The target is an alpha/beta hydrolase, or possibly one domain of such a protein.

Target sequence: MRANSIGSYFTLLSFSGEPLEQCLLVSPLVDMERTIDNLMHWAGVTEERLEREKLIDTDFGQKLSWKYLSYVRSHRIDGWNTPTFILRAKKDELIDEDTVINFSNRFGCKLTVTNGGEHWFHTPEQLSILCQWEVQSLNQHNFN

Starting binder, a 68-residue miniprotein: LREALKRLFRAALFFLYGEVDEDEVEELVDEVERNGGTFTFPPPKPKSNSRPARLVYELLYFTISVNR

Co-folded model of the target and the binder:
Amino acid sequence: MRANSIGSYFTLLSFSGEPLEQCLLVSPLVDMERTIDNLMHWAGVTEERLEREKLIDTDFGQKLSWKYLSYVRSHRIDGWNTPTFILRAKKDELIDEDTVINFSNRFGCKLTVTNGGEHWFHTPEQLSILCQWEVQSLNQHNFN
Amino acid sequence: LREALKRLFRAALFFLYGEVDEDEVEELVDEVERNGGTFTFPPPKPKSNSRPARLVYELLYFTISVNR
Repeated sequence: MRANSIGSYFTLLSFSGEPLEQCLLVSPLVDMERTIDNLMHWAGVTEERLEREKLIDTDFGQKLSWKYLSYVRSHRIDGWNTPTFILRAKKDELIDEDTVINFSNRFGCKLTVTNGGEHWFHTPEQLSILCQWEVQSLNQHNFN
Repeated sequence: LREALKRLFRAALFFLYGEVDEDEVEELVDEVERNGGTFTFPPPKPKSNSRPARLVYELLYFTISVNR
């Protein structure tokens, strides 16, 4: 299983009971509550306002939903047993590093932090970093 | 596998639209199978070039790949 960004969150929610041999996560969203809080701060939306109005449009193309925030609070990721490798760029501005560190410690993931990327690995140099990390992760048990 | 993919797309659609169309869930799972286990979600392009709008676009752009 391989996923990135918000797709990592959806994978963690939906595949926790599946017999996966391994999981590779790139720039993973692992704390949806933190992400929604960050989006609310960017939009200038308080929790009180969101609860009152229920659904609030934003300038950045994603609506804020009280129903979804309530769902997230009641559906936390409380189990993950798949051997998991994580790649995070040090300069990632979207996914707070402490959320990834905490997740990695909680579930025994191997976290790699690189200086050469960003949230979306897309330039030839960044894609080379990604590819090298994938090869290294897939070959992990071959290195003593 | 198929049931886990349905759960994944239910979670995604619920986040994006606040509701889940089961026919769309089935179509998305069928698309993963047609693409050999890979799916890329291309969110709508942002309406502005503001930093928050670009960052949210990058957050919502995702790929999954499921190997058998």

The site spanned the target's N-terminal strand, the helix and loop bearing Phe10 and Phe15, and a neighboring surface that included Trp42, Phe60, Tyr68 and Leu94. All structures and binding effects described here were computed, not measured, and could be mistaken.

Each variant was built on the best design so far, the incumbent, and compared with it. Mutations were always in the binder; three-letter names denote target residues unless marked as the binder's.

The first mutation was alanine 4 to tyrosine, in the binder's first helix, where alanine lay against Phe15 and Glu18. The predicted affinity held steady, and the incumbent stayed. Tyrosine reached the same partners, while the binder's Arg7 lost its salt bridge to Glu18, so the extra bulk apparently brought no net benefit.

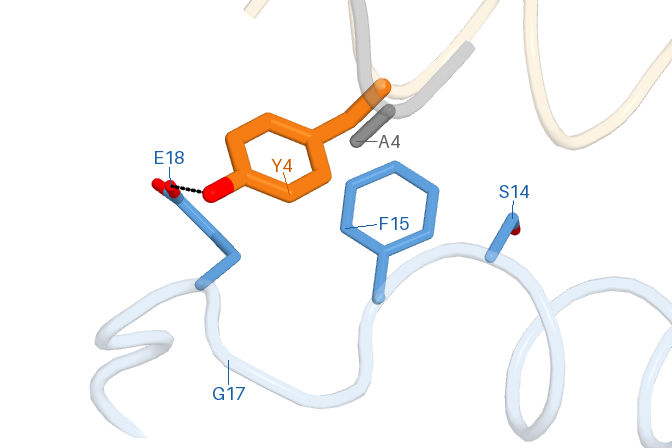
Alanine 4 to tyrosine near Phe15 and Glu18, with the old side chain gray, the new one orange and target residues blue. In every panel, a dashed line is a polar contact in that particular model; some don't hold up in repeat predictions, and the text doesn't count them.

Leucine 16 to tryptophan was paired with leucine 60 to histidine, in the first and third helices. Both leucines grazed Gln62, and the latter also Ile6. With these in place, the target was predicted to be engaged about as well as by the incumbent, which was retained. Tryptophan met Phe10 and histidine hydrogen-bonded to Gln62, but the binder's Phe15 lost its hold on Gln62, perhaps offsetting the gains.

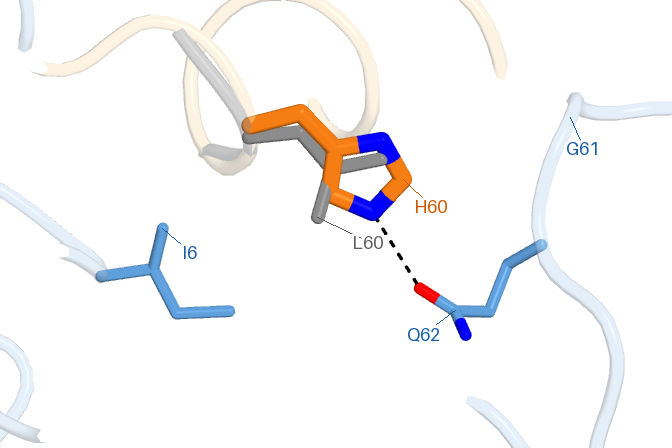
Leucine 60 to histidine, with Ile6, Gly61 and Gln62.

Serine 65 to alanine altered the binder's second strand, where serine paired backbone to backbone with Arg2. The variant was expected to be just as able to bind and was not adopted. Alanine preserved the pairing, suggesting that the hydroxyl was dispensable.

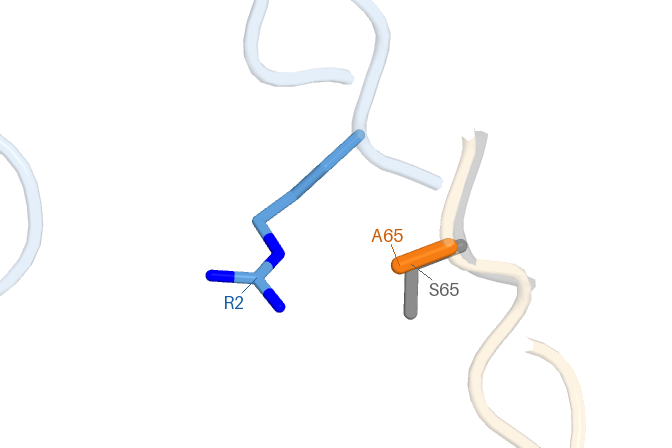
Serine 65 to alanine beside Arg2.

Another variant combined leucine 5 to aspartate, leucine 55 to methionine, leucine 59 to tyrosine and phenylalanine 62 to serine. The leucines had touched, respectively, Phe15, Trp42 with Leu94, and Leu29; the phenylalanine had covered Asn4, Ile6, Gly7 and Phe10. Predicted affinity declined sharply, and the variant was rejected. No reliable bound arrangement emerged. Disrupting several nonpolar contacts at once was a plausible cause, though no single mutation could be blamed.

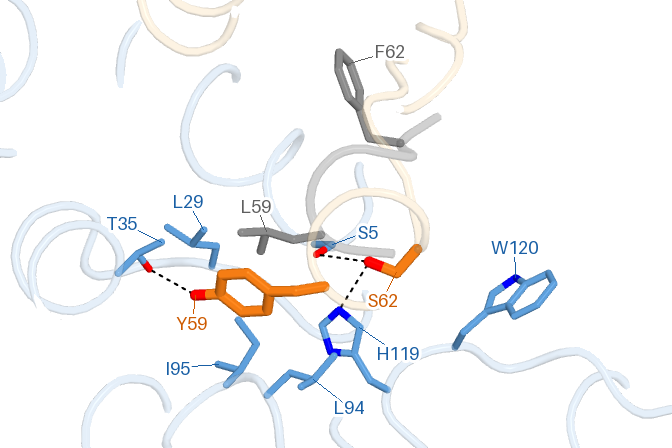
Leucine 59 to tyrosine and phenylalanine 62 to serine, with target residues including Ser5, Leu29 and Leu94.

Leucine 5 to arginine was then tested alone, again replacing a first-helix contact with Phe15. The target was predicted to be engaged far worse than by the incumbent, which remained. The complex could not be modelled with confidence. Since aspartate here had also accompanied a steep decline, the position probably needed a nonpolar side chain, for the interface or for the binder's own fold.

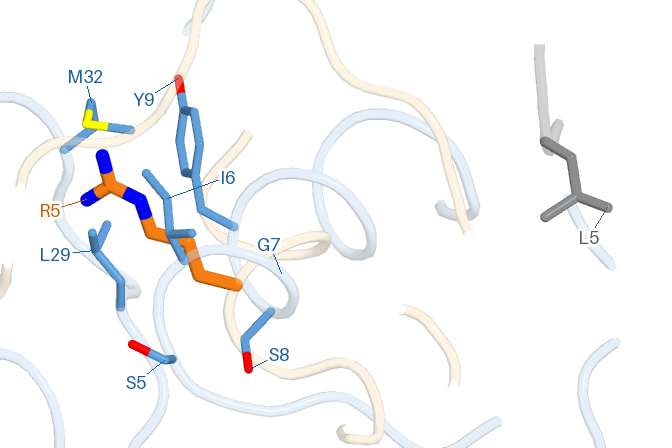
Leucine 5 to arginine, overlaid on the incumbent's pose, with target residues including Ile6, Tyr9 and Leu29.

Glutamate 58 to glutamine came with arginine 68 to glutamine. The glutamate, in the third helix, only brushed Ser5, Leu94, His119 and Trp120; the terminal arginine had no lasting target contact. The pair was expected to leave the binder better able to bind, and this variant became the incumbent. Both mutations removed a charge, but the contacts were unchanged and did not explain the gain.

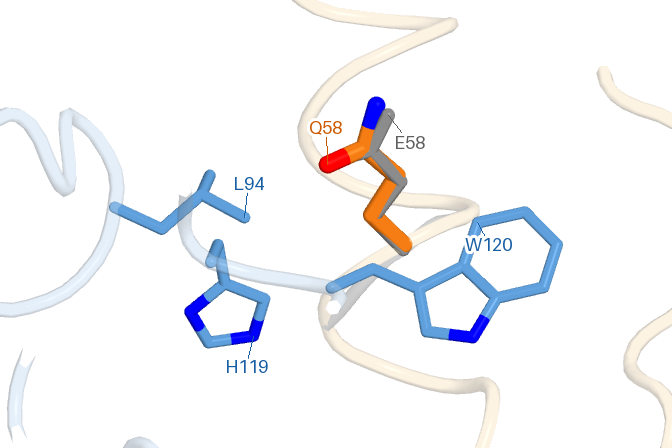
Glutamate 58 to glutamine, with Leu94, His119 and Trp120.

Leucine 8 to lysine and leucine 59 to valine followed. The former leucine rested on Phe10, Thr11 and Phe15, the latter on Leu29 and Leu94. Computed affinity fell steeply, so neither mutation was kept. No dependable pose was found. A charge against aromatic rings could have been responsible, as could a shorter, beta-branched residue in the third helix.

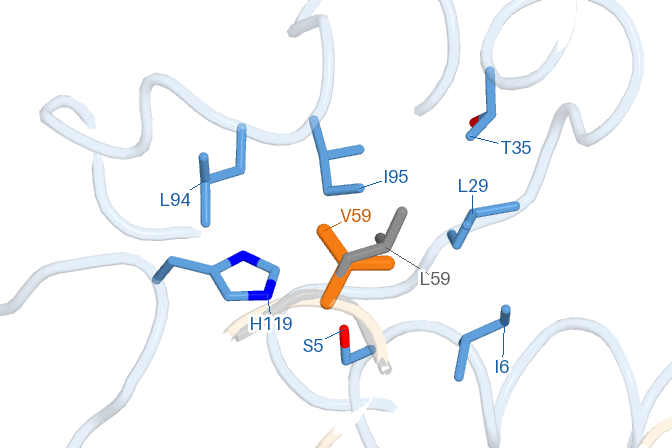
Leucine 59 to valine, with target residues including Ser5, Ile6, Leu29 and Leu94.

Threonine 63 to proline changed a strand residue whose backbone hydrogen-bonded with Asn4. With proline in place, modelled engagement was far worse than the incumbent's, and threonine was retained. The binder had no convincing placement on the target. Proline lacks an amide hydrogen and constrains the backbone, so it probably broke the strand pairing.

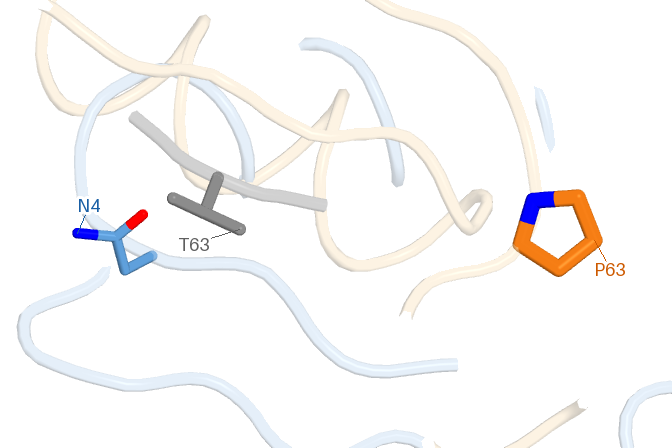
Threonine 63 to proline beside Asn4, overlaid on the incumbent's pose.

Alanine 11 to valine enlarged a first-helix residue facing Phe10. The variant was predicted to be about equally able to bind, leaving the incumbent in place. Valine still touched Phe10, while the binder's Phe15 traded Ile6 and Gln62 for Tyr9 and Tyr71. The added bulk seemed merely to redistribute contacts.

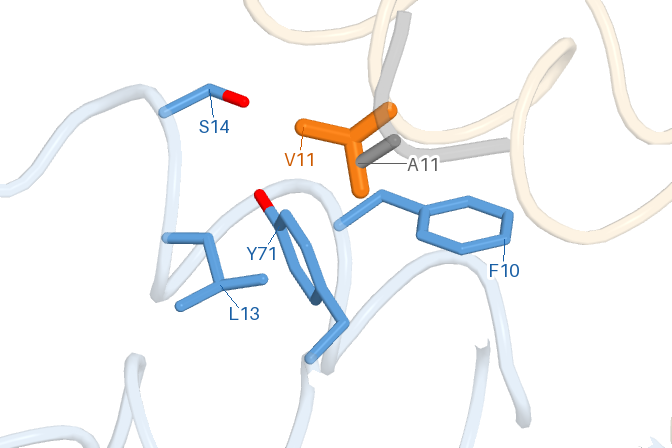
Alanine 11 to valine, with Phe10, Leu13, Ser14 and Tyr71.

Leucine 8 to phenylalanine revisited the residue lying on Phe10, Thr11 and Phe15. Predicted affinity improved, and the variant became the incumbent. The ring kept those partners and reached Gly7, while the binder's strand gained packing against Ala3 and Asn4. A broad aromatic side chain likely filled the space between the target's phenylalanines better than leucine had.

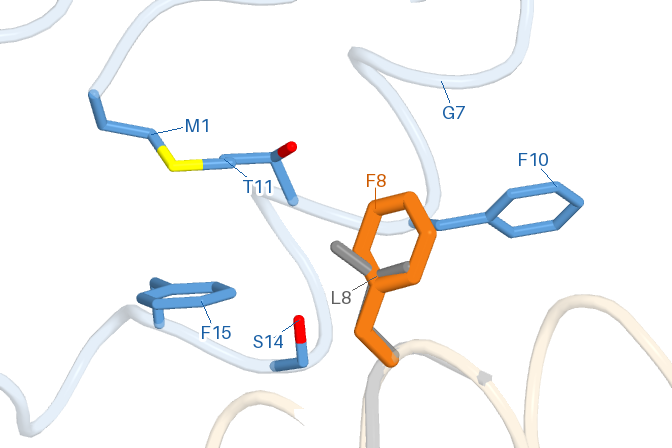
Leucine 8 to phenylalanine, with target residues including Gly7, Phe10, Thr11 and Phe15.

Leucine 1 to phenylalanine altered the binder's N-terminus, which touched Phe15 and made a backbone hydrogen bond to Glu18. The target was predicted to be engaged as well as by the incumbent, which stood. The ring contacted Phe15, Glu18 and Leu20, but the hydrogen bond disappeared. Extra packing at a chain end may have been worth little.

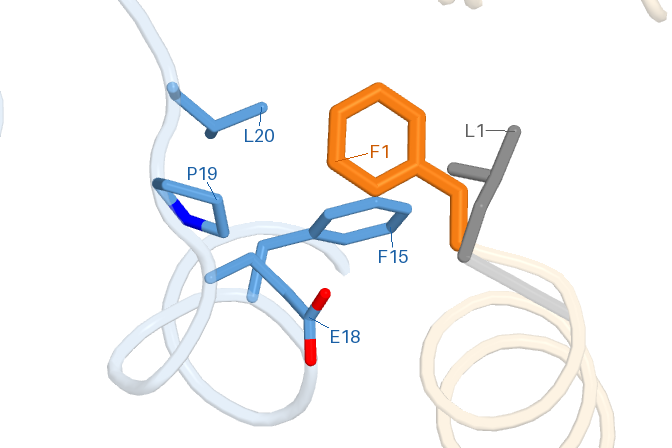
Leucine 1 to phenylalanine, with Phe15, Glu18, Pro19 and Leu20.

Alanine 12 to phenylalanine replaced another small first-helix residue against Phe10. The binder was expected to be just as able to bind, and the mutation was set aside. The new ring and the binder's Ala11 both met Phe10, but the binder's Phe62 lost that contact, suggesting that one ring had simply displaced another.

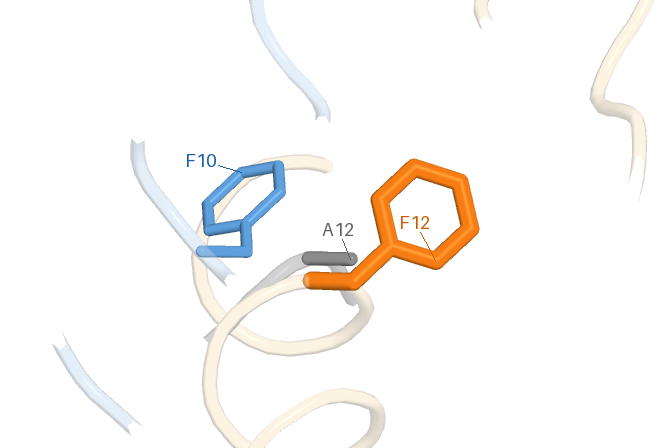
Alanine 12 to phenylalanine beside Phe10.

Alanine 4 to isoleucine, phenylalanine 8 to leucine, alanine 12 to methionine and phenylalanine 62 to serine were introduced together. The original residues had collectively covered the target from Asn4 to Glu18, with both rings on Gly7 and Phe10. Predicted affinity declined, and the incumbent was kept. Isoleucine added Ser14 and methionine retained Phe10, but leucine no longer packed against Gly7, Thr11 or Phe15. Serine hydrogen-bonded to the Gly7 backbone while giving up Ile6 and Phe10. Losing the rings probably outweighed the additions.

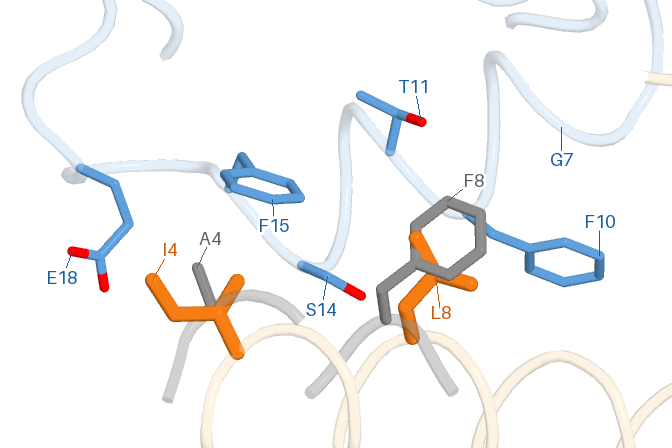
Phenylalanine 8 to leucine and alanine 4 to isoleucine, with target residues including Phe10, Ser14 and Phe15.

The next variant carried alanine 4 to glutamate, phenylalanine 14 to tyrosine, leucine 59 to methionine and isoleucine 64 to alanine. The old residues had touched, in order, Phe15 and Glu18; Lys67, Tyr68 and Tyr71; Leu29 and Leu94; and Met1 and Ala3. Computed engagement was much worse than the incumbent's, and the set was discarded. Tyrosine kept its partners, but methionine exchanged Leu94 for Thr35 and lost a backbone bond with Ile6, while alanine lost Met1. Glutamate may also have repelled Glu18, whose salt bridge with the binder's Arg7 vanished. The individual costs could not be separated.

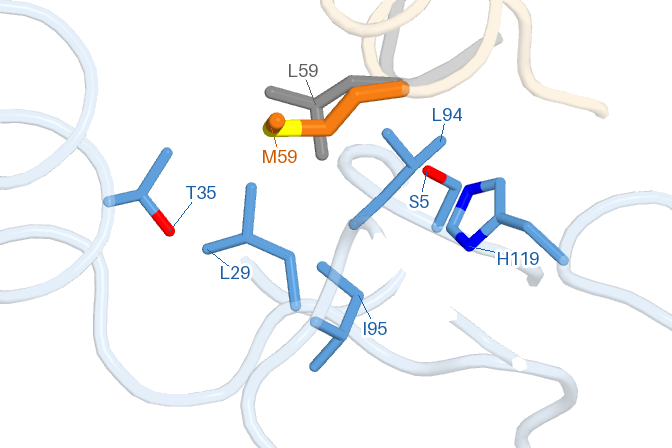
Leucine 59 to methionine, with target residues including Leu29, Thr35 and Leu94.

Alanine 12 to phenylalanine returned alongside phenylalanine 15 to serine, leucine 16 to serine and proline 52 to arginine. The alanine had touched Phe10; the phenylalanine Ile6, Phe10, Met32, Gln62 and Tyr68; and the leucine, faintly, Gln62. The proline, in the third helix, had lain on Trp42 and Phe60. The variant was predicted to be better able to bind and became the incumbent. The new ring met Phe10, the binder's Ser15 hydrogen-bonded to Tyr68, and its Ser16 made no lasting contact. Arginine lay against Trp42 and hydrogen-bonded to its backbone. Because the ring at position 12 had been neutral alone, the gain presumably required one or more of its companions.

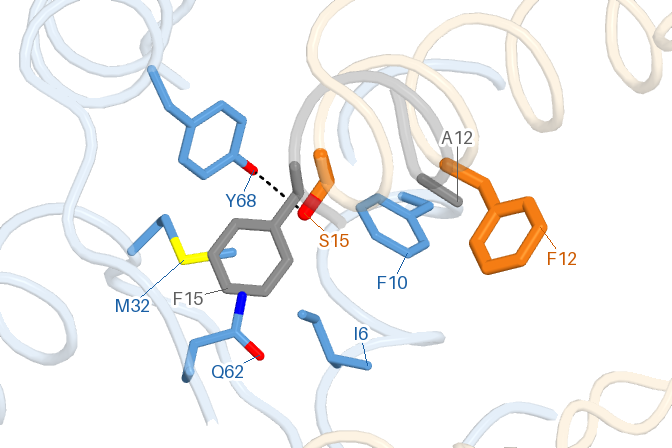
Phenylalanine 15 to serine and alanine 12 to phenylalanine, with Ile6, Phe10, Met32, Gln62 and Tyr68.

Arginine 52 to leucine then replaced that partner of Trp42. Predicted affinity declined, so arginine stayed. Leucine touched Trp42 and Phe60, as proline had, but could not supply the hydrogen bond, and the binder's Leu55 lost Trp42. The site appeared to prefer a long side chain offering both packing and a hydrogen-bond donor.

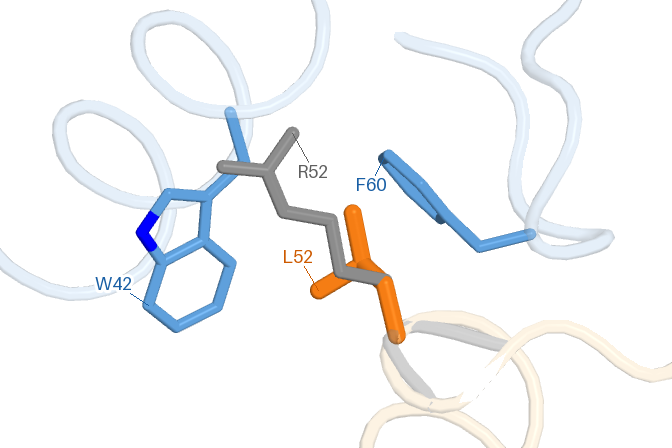
Arginine 52 to leucine, with Trp42 and Phe60.

Arginine 7 to histidine was combined with phenylalanine 8 to leucine, glutamine 58 to glutamate and leucine 59 to isoleucine. The arginine had bonded to Ser14 and Glu18, the phenylalanine had touched Phe10, Thr11 and Phe15, the glutamine Trp120, and the leucine Leu29 and Leu94. The target was predicted to be engaged worse than by the incumbent, which was retained. Leucine kept the ring's partners, but histidine lost the salt bridge, glutamate only skimmed Trp120, and isoleucine lost Leu29. Any of these changes might have contributed.

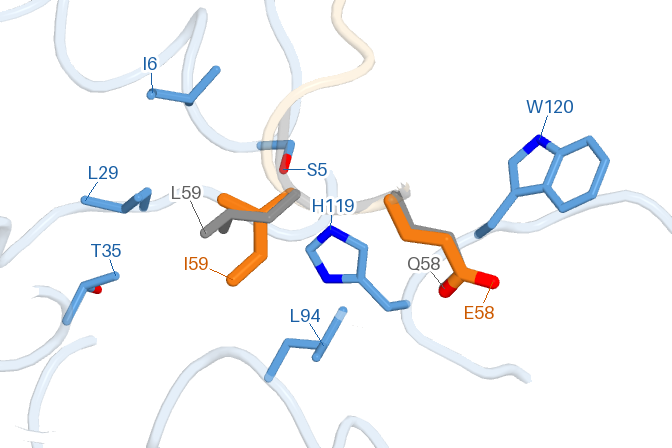
Leucine 59 to isoleucine and glutamine 58 to glutamate, with target residues including Leu29, Leu94 and Trp120.

The best design overall therefore differed from the start by the binder's Phe8, Phe12, Ser15, Ser16, Arg52, Gln58 and Gln68. It was predicted to bind far better, with a confidently modelled interface.

Final sequence: LREALKRFFRAFLFSSYGEVDEDEVEELVDEVERNGGTFTFPPPKPKSNSRRARLVYQLLYFTISVNQ

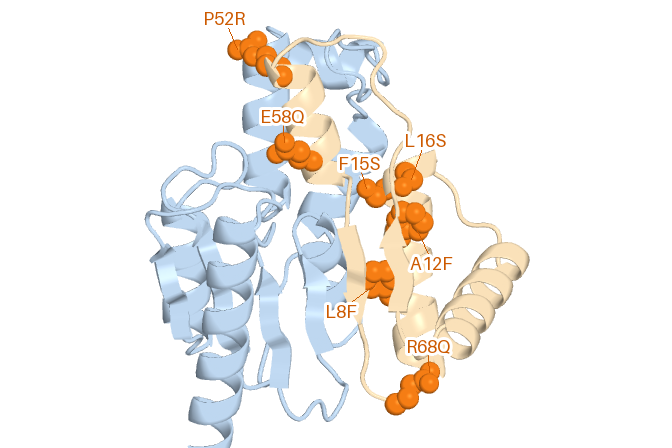
The final complex, with the target pale blue, the binder pale orange and the mutated side chains as orange spheres.

For this target, the predictions favored a binder helix presenting nonpolar side chains to Phe10 and Phe15, notably leucine at position 5 and phenylalanine at 8. They favored an intact strand at binder positions 63 to 65, paired with Arg2 and Asn4, and arginine at 52 against Trp42. Evidence from combined mutations also supported keeping the binder's Leu59 against Leu29 and Leu94, its Phe62 over Ile6 and Phe10, its Arg7 near Glu18 and its Gln58 beside Trp120, with its Ser15 bonding to Tyr68. Extra bulk alone at binder positions 1, 4, 11 or 12 offered no predicted advantage. The changes to avoid were charge at position 5, and possibly at 8, proline in the pairing strand, and a purely nonpolar residue at 52.